The starting design is a 121-residue nanobody set against a DUF6968 domain-containing protein from Hyphomicrobiales. Its CDR2 loop rests on a target helix, while CDR3 lies across neighbouring strands and a loop. All structures and binding effects described here come from computation, not experiment.

Target sequence: MIMLTHTLFLNRPEGEIRIEIRIHKPAPKDGCWACAFEIDWPEETKTMSGAGVDALQALVVSLQMIGVQIYTSSYHHDGALRAYEGQEGYGFPVSRNVRDMLIGVDKIYL

Starting nanobody: DVQLVESGGGLVQPGGSLRLSCAASGFTGSILLRGWFRQAPGKEREFIGSIVIILNETFYAVSEKGRFTISRDNSKNTLYLQMNSLRPEDTAVYYCAAWVQRGGLDFKFYWGQGTLVTVSS

Numbering runs sequentially along each chain, with no antibody scheme. In CDR2, Val52, Ile54, Leu55 and Phe59 cover a largely nonpolar target patch around Met48, Val61 and Met65, and Glu57 forms a salt bridge with target Arg96. In CDR3, Trp99, Gln101, Leu105, Phe107 and Phe109 meet the target around Lys29 to Ala34 and Thr47 to Ala51. Leu33 of CDR1 touches target Ala51, while framework residues Phe37 and Phe47 lean on target Cys32 and Val53, respectively.

Each variant is compared with the parent sequence, meaning the best design up to that point.

Gly104 to Arg versus the parent sequence is roughly a tie in predicted binding. This CDR3 glycine only grazes target Thr47, and the arginine cannot be placed reliably. The position seems to tolerate a long, charged side chain without profiting from it, so glycine stays.

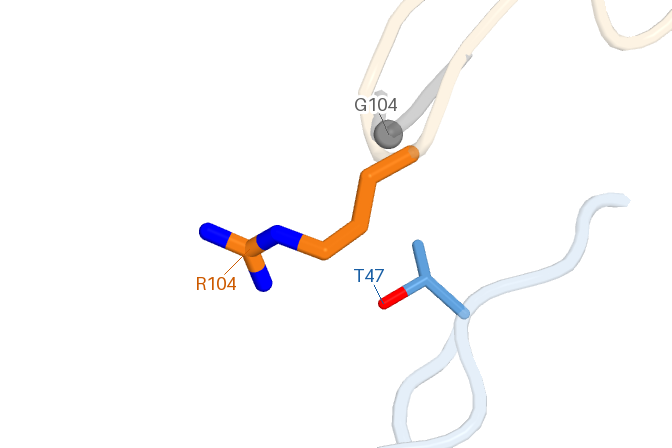
Gly104 to Arg beside target Thr47, with the old side chain in gray, the new one in orange and the target in blue. These views use one predicted model apiece and draw its polar contacts as dashes; only those that persist from model to model count as bonds in the text.

Gly104 to Arg together with Lys108 to Asp amounts to a predicted setback. In the parent, these CDR3 residues just brush target Thr47 and Asp30, respectively, and neither replacement has a dependable position. Since Arg104 alone is neutral, Asp108 appears unhelpful in this combination, though the contacts do not show why.

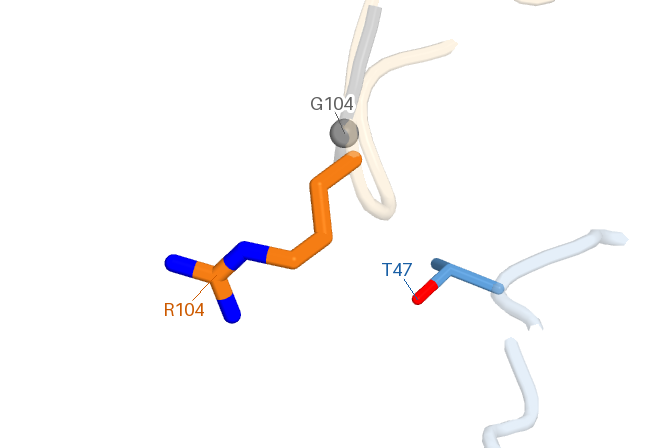
Gly104 to Arg near target Thr47, with the variant laid onto the earlier design's pose.

With Phe107 to His and Phe109 to Leu, the binder's modelled hold is weaker. Phe107 lies against target Met48 and Ser49, Phe109 against Asp30 and Cys32, and their backbones hydrogen-bond to target Lys29 and Asp30. The new arrangement is uncertain. Both substitutions shrink the nonpolar surface of CDR3, which may matter, but their effects cannot be separated.

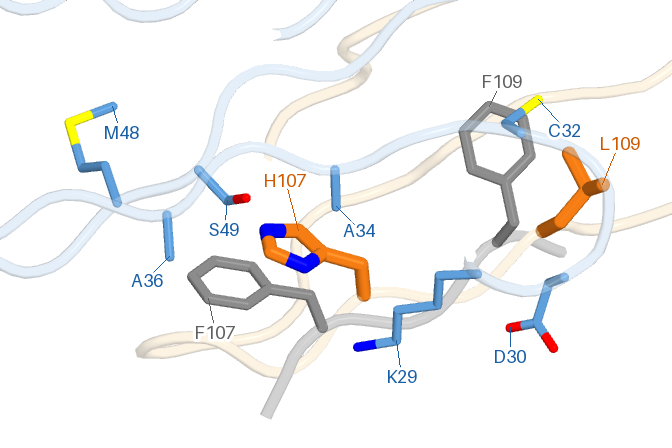
Phe107 to His and Phe109 to Leu among target Lys29, Asp30, Cys32, Met48 and Ser49.

Change Ile54 to Pro and Lys108 to Tyr, and the predicted hold loosens. Ile54 nestles against target Met48 and Met65, whereas Lys108 hardly reaches the target. Proline could reduce that packing and constrain the CDR2 backbone, but neither new residue is placed with confidence, and the tyrosine may share the blame.

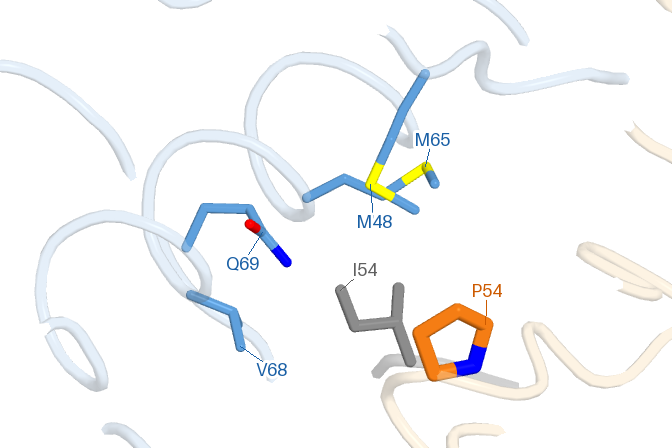
Ile54 to Pro near target Met48, Met65, Val68 and Gln69, with the variant laid onto the earlier design's pose.

Phe107 to Tyr versus the parent sequence gives the predicted advantage to the parent. The only addition is a hydroxyl on the ring that meets target Met48 and Ser49. Where the tyrosine settles is unclear, but the site may lack either room or a hydrogen-bond partner for a polar tip.

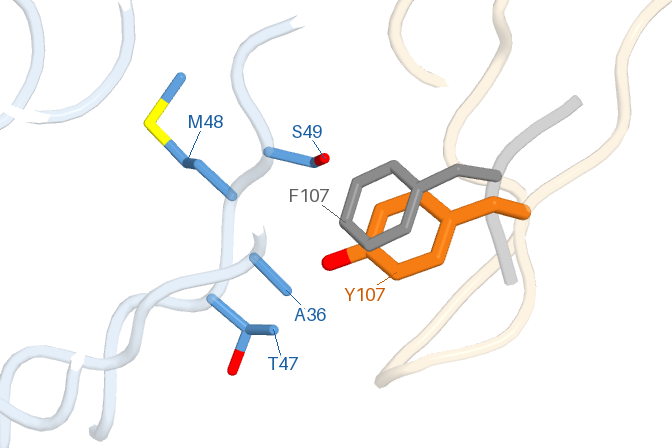
Phe107 to Tyr with target Ala36, Thr47, Met48 and Ser49.

For Gly104 to Thr with Phe107 to Ile, the computed result is a setback. Threonine restricts a flexible spot near target Thr47, and isoleucine replaces the flat ring on target Met48 and Ser49 with a branched chain. Neither has a reliable pose, and either could disturb CDR3. The starting design remains the parent.

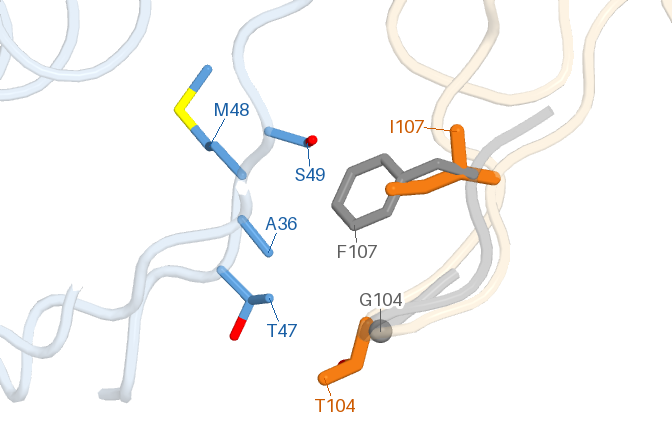
Phe107 to Ile and Gly104 to Thr with target Ala36, Thr47, Met48 and Ser49.

In the variant with Leu33 to Gln and Lys108 to Asp, the binder's predicted hold is far stronger. In CDR1, Gln33 keeps leucine's contact with target Ala51 and adds a hydrogen bond to its backbone, something a hydrocarbon side chain cannot do. Asp108 makes no lasting target contact.

The interface shifts elsewhere too. Binder Phe37 reaches target Gly31, while target Gln57 gains packing from Phe59 and a hydrogen bond from the backbone of Tyr60. Binder Trp99 loses its contacts with target Lys29 and Ala34 and its bond to the Ser49 backbone. The Gln33 bond is an attractive explanation, but neither substitution is tested alone. Both carry forward into the new parent sequence.

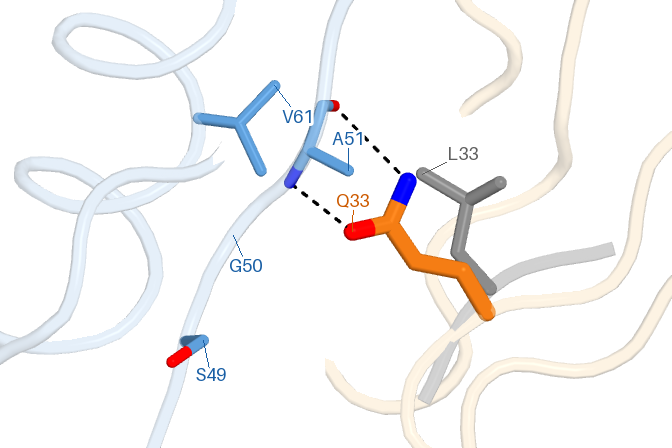
Leu33 to Gln with target Ser49, Gly50, Ala51 and Val61.

Changing Leu55 to Gln makes the modelled hold much looser. In the parent, this CDR2 leucine fits among target Gln64, Met65, Val68 and Ser95, with its backbone hydrogen-bonded to Ser95. The glutamine's position is unresolved, but a polar amide is probably costly to bury against methionine and valine.

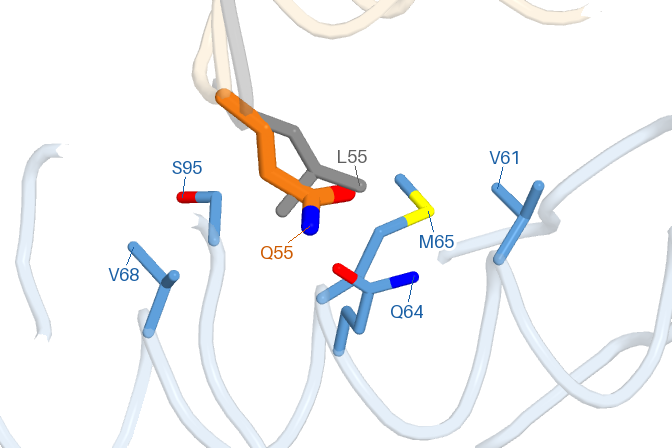
Leu55 to Gln near target Gln64, Met65, Val68 and Ser95, with the variant laid onto the earlier design's pose.

Ile54 to Phe, set against the parent sequence, leaves the parent far ahead in predicted binding. The side chain facing target Met48 and Met65 stays nonpolar but becomes a larger, rigid ring. It may be too bulky for the space, although its placement is too uncertain to show a clash.

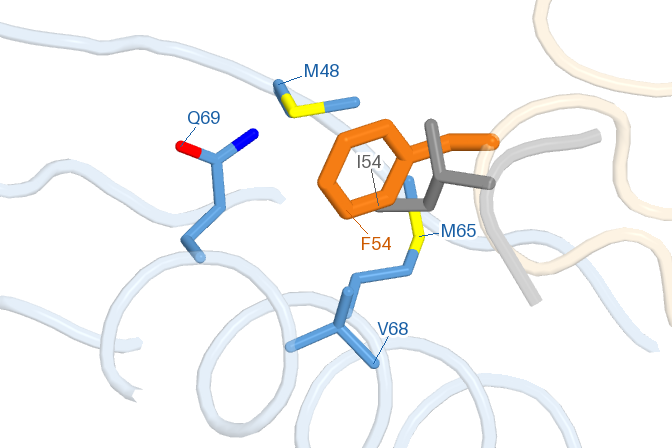
Ile54 to Phe with target Met48, Met65, Val68 and Gln69.

Leu55 to Ile comes out as a large predicted setback. Isoleucine matches leucine in size and is similarly greasy, but branches closer to the backbone. It cannot be confidently positioned against target Gln64, Met65 and Val68, and the result suggests that this site depends on shape as well as hydrophobicity.

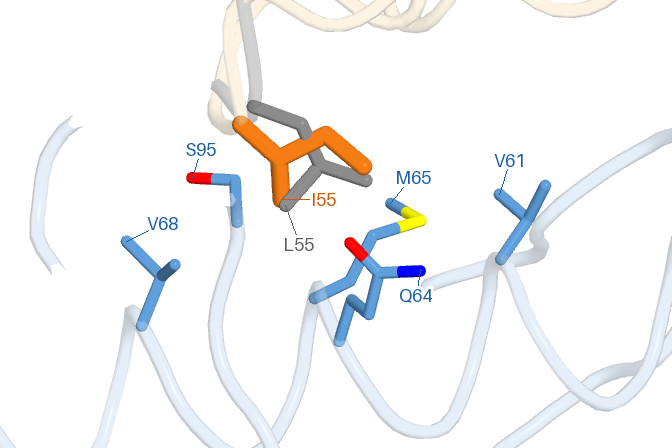
Leu55 to Ile with target Val61, Gln64, Met65, Val68 and Ser95.

In the variant with Leu32 to Arg and Ile54 to Leu, the computed hold is far weaker. Leu32 of CDR1 skims target Met48, Ser49 and Met65, bordering the methionines that Ile54 covers. Neither replacement is reliably located. A charge beside this nonpolar patch could be expensive, though this variant alone cannot assign the loss.

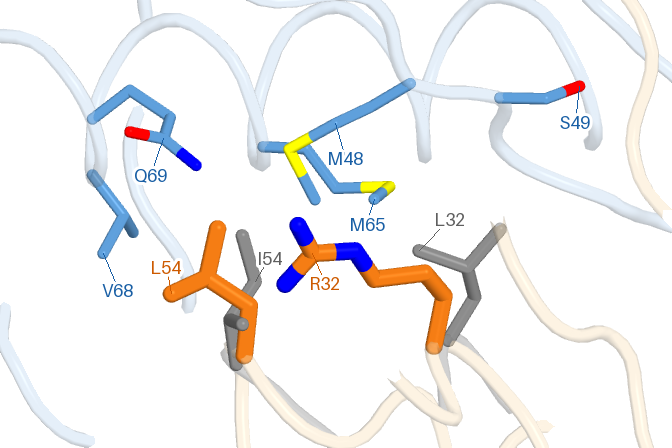
Ile54 to Leu and Leu32 to Arg with target Met48, Ser49, Met65, Val68 and Gln69.

Change Gln101 to Val, and the predicted hold loosens sharply. The CDR3 glutamine hydrogen-bonds to the backbone of target Thr47 and rests on Met48. Valine, shorter and lacking an amide, keeps no consistent target contact. Binder Ile54 picks up target Gln69, but that apparently does not make up for the lost link to the strand.

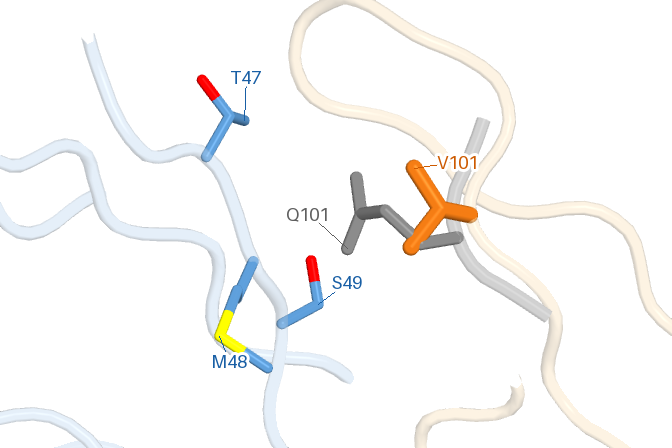
Gln101 to Val with target Thr47, Met48 and Ser49.

Ile54 to Leu alone versus the parent sequence is about even in modelled binding. Leucine keeps the contacts with target Met48 and Met65 and adds Val68 and Gln69, yet the extra contacts bring no clear gain, and isoleucine stays. This points to Arg32 as the likely problem in the earlier pair.

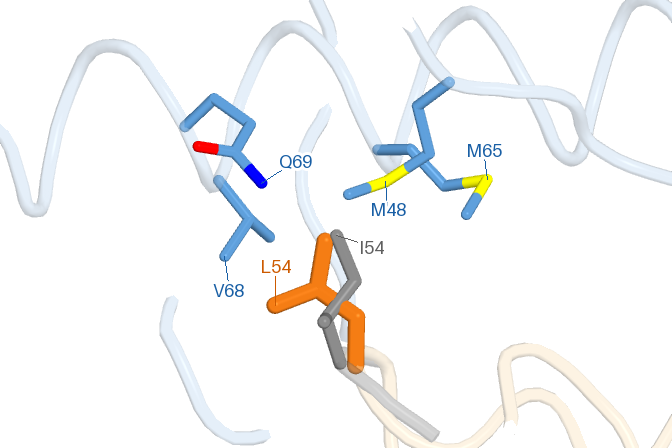
Ile54 to Leu with target Met48, Met65, Val68 and Gln69.

For Glu57 to Gln, the prediction is a setback. In the current parent, this CDR2 glutamate sits against target Ser95 and hydrogen-bonds to the backbone of Arg96. Glutamine loses that bond and only brushes target Gln64, Ser95 and Arg96. The two side chains are nearly the same shape, so the negative charge probably helps beside the arginine.

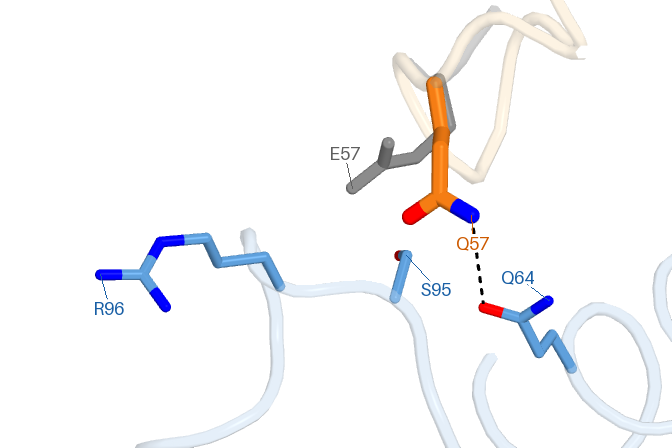
Glu57 to Gln with target Gln64, Ser95 and Arg96.

In the Phe59 to Thr variant, the binder's expected hold is much weaker. The CDR2 ring covers target Gln57 and Val61 on the helix. Threonine has no well-defined position in the model, but a small polar side chain is unlikely to span the same surface.

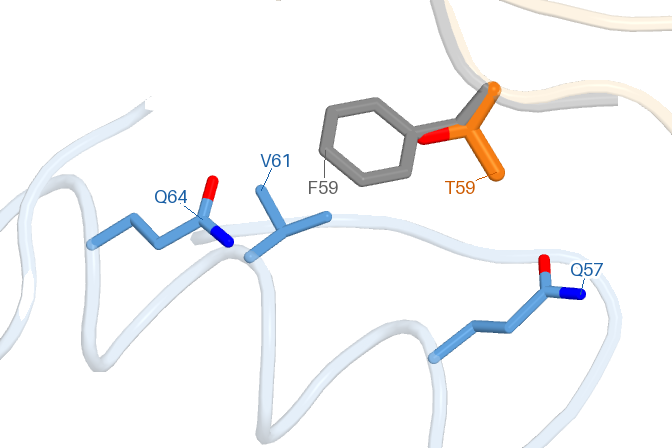
Phe59 to Thr with target Gln57, Val61 and Gln64.

Changing Trp99 to Leu makes the predicted hold far tighter. In the parent, the CDR3 tryptophan lies on target Cys32 and Ala51, whereas leucine makes only glancing contact with Lys29, Ser49 and Ala51.

The new contacts appear elsewhere. Binder Gln101 and the backbone of Gly104 each gain a hydrogen bond to target Thr47, and binder Phe47 reaches target Cys32. Meanwhile, binder Leu105 leaves target His24 and Ala36, and Asp106 loses its salt bridge with target Lys29. A plausible reading is that removing the bulky ring lets CDR3 settle better against the strand. Leu99 joins the parent sequence.

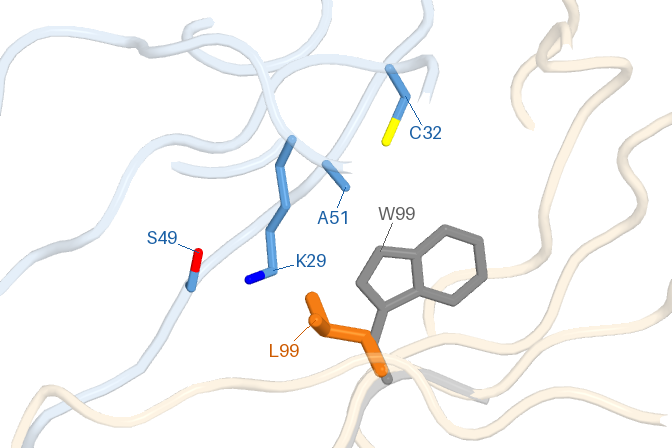
Trp99 to Leu with target Lys29, Cys32, Ser49 and Ala51.

Leu55 to Ile with Leu105 to Phe, compared with the parent sequence, gives the parent a large computed advantage. Ile55 retains leucine's contacts, and in CDR3, Phe105 adds target His24 and Ala36 to its existing partners Glu38 and Thr47. However, the newly gained bonds from Gln101 and Gly104 to target Thr47 disappear. The larger ring may displace CDR3, but Ile55 alone is already strongly unfavorable in the previous parent, so Phe105 cannot be singled out.

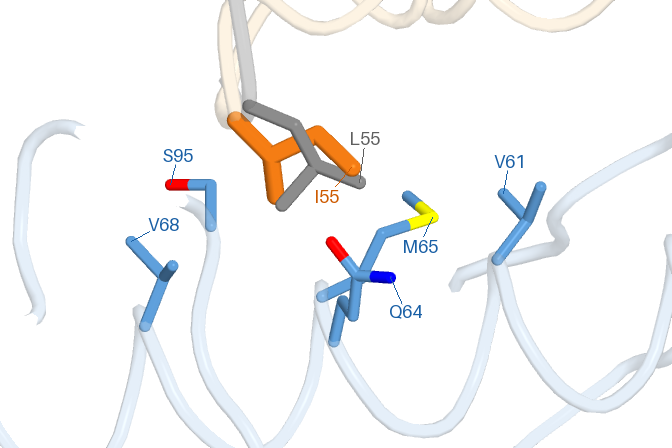
Leu55 to Ile with target Val61, Gln64, Met65, Val68 and Ser95.

The best design overall carries Leu33 to Gln, Trp99 to Leu and Lys108 to Asp. Its predicted binding is far better than that of the starting design, and its interface is modelled with confidence.

Final nanobody: DVQLVESGGGLVQPGGSLRLSCAASGFTGSILQRGWFRQAPGKEREFIGSIVIILNETFYAVSEKGRFTISRDNSKNTLYLQMNSLRPEDTAVYYCAALVQRGGLDFDFYWGQGTLVTVSS

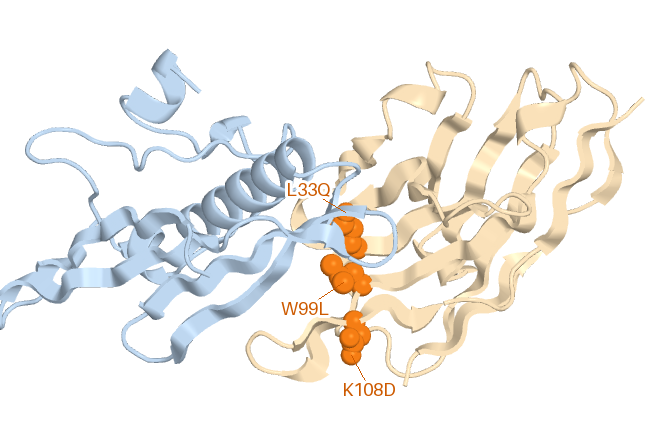
The whole final complex, with the target in pale blue, the binder in pale orange and the side chains that differ from the start as orange spheres.

Against this target, the predictions favor a closely fitted nonpolar CDR2 over the helix and neighbouring Met48. That means isoleucine or leucine at binder position 54, leucine at 55 and phenylalanine at 59, with an acidic Glu57 beside target Arg96. Along the strands, they favor glutamines that hydrogen-bond to the target backbone: Gln101 to Thr47, and probably Gln33 to Ala51, although Gln33 is only seen together with Asp108. In CDR3, leucine is preferred to tryptophan at 99, and the best design keeps Phe107 on target Met48 and Ser49 and Phe109 around target Cys32.

The predictions argue against a polar or beta-branched residue at binder position 55, phenylalanine at 54, a small polar residue at 59, a hydroxyl on the ring at 107 and, most likely, a positive charge at 32. Extra bulk and extra contacts are not rewarded in themselves, and fit and well-placed hydrogen bonds appear to matter more.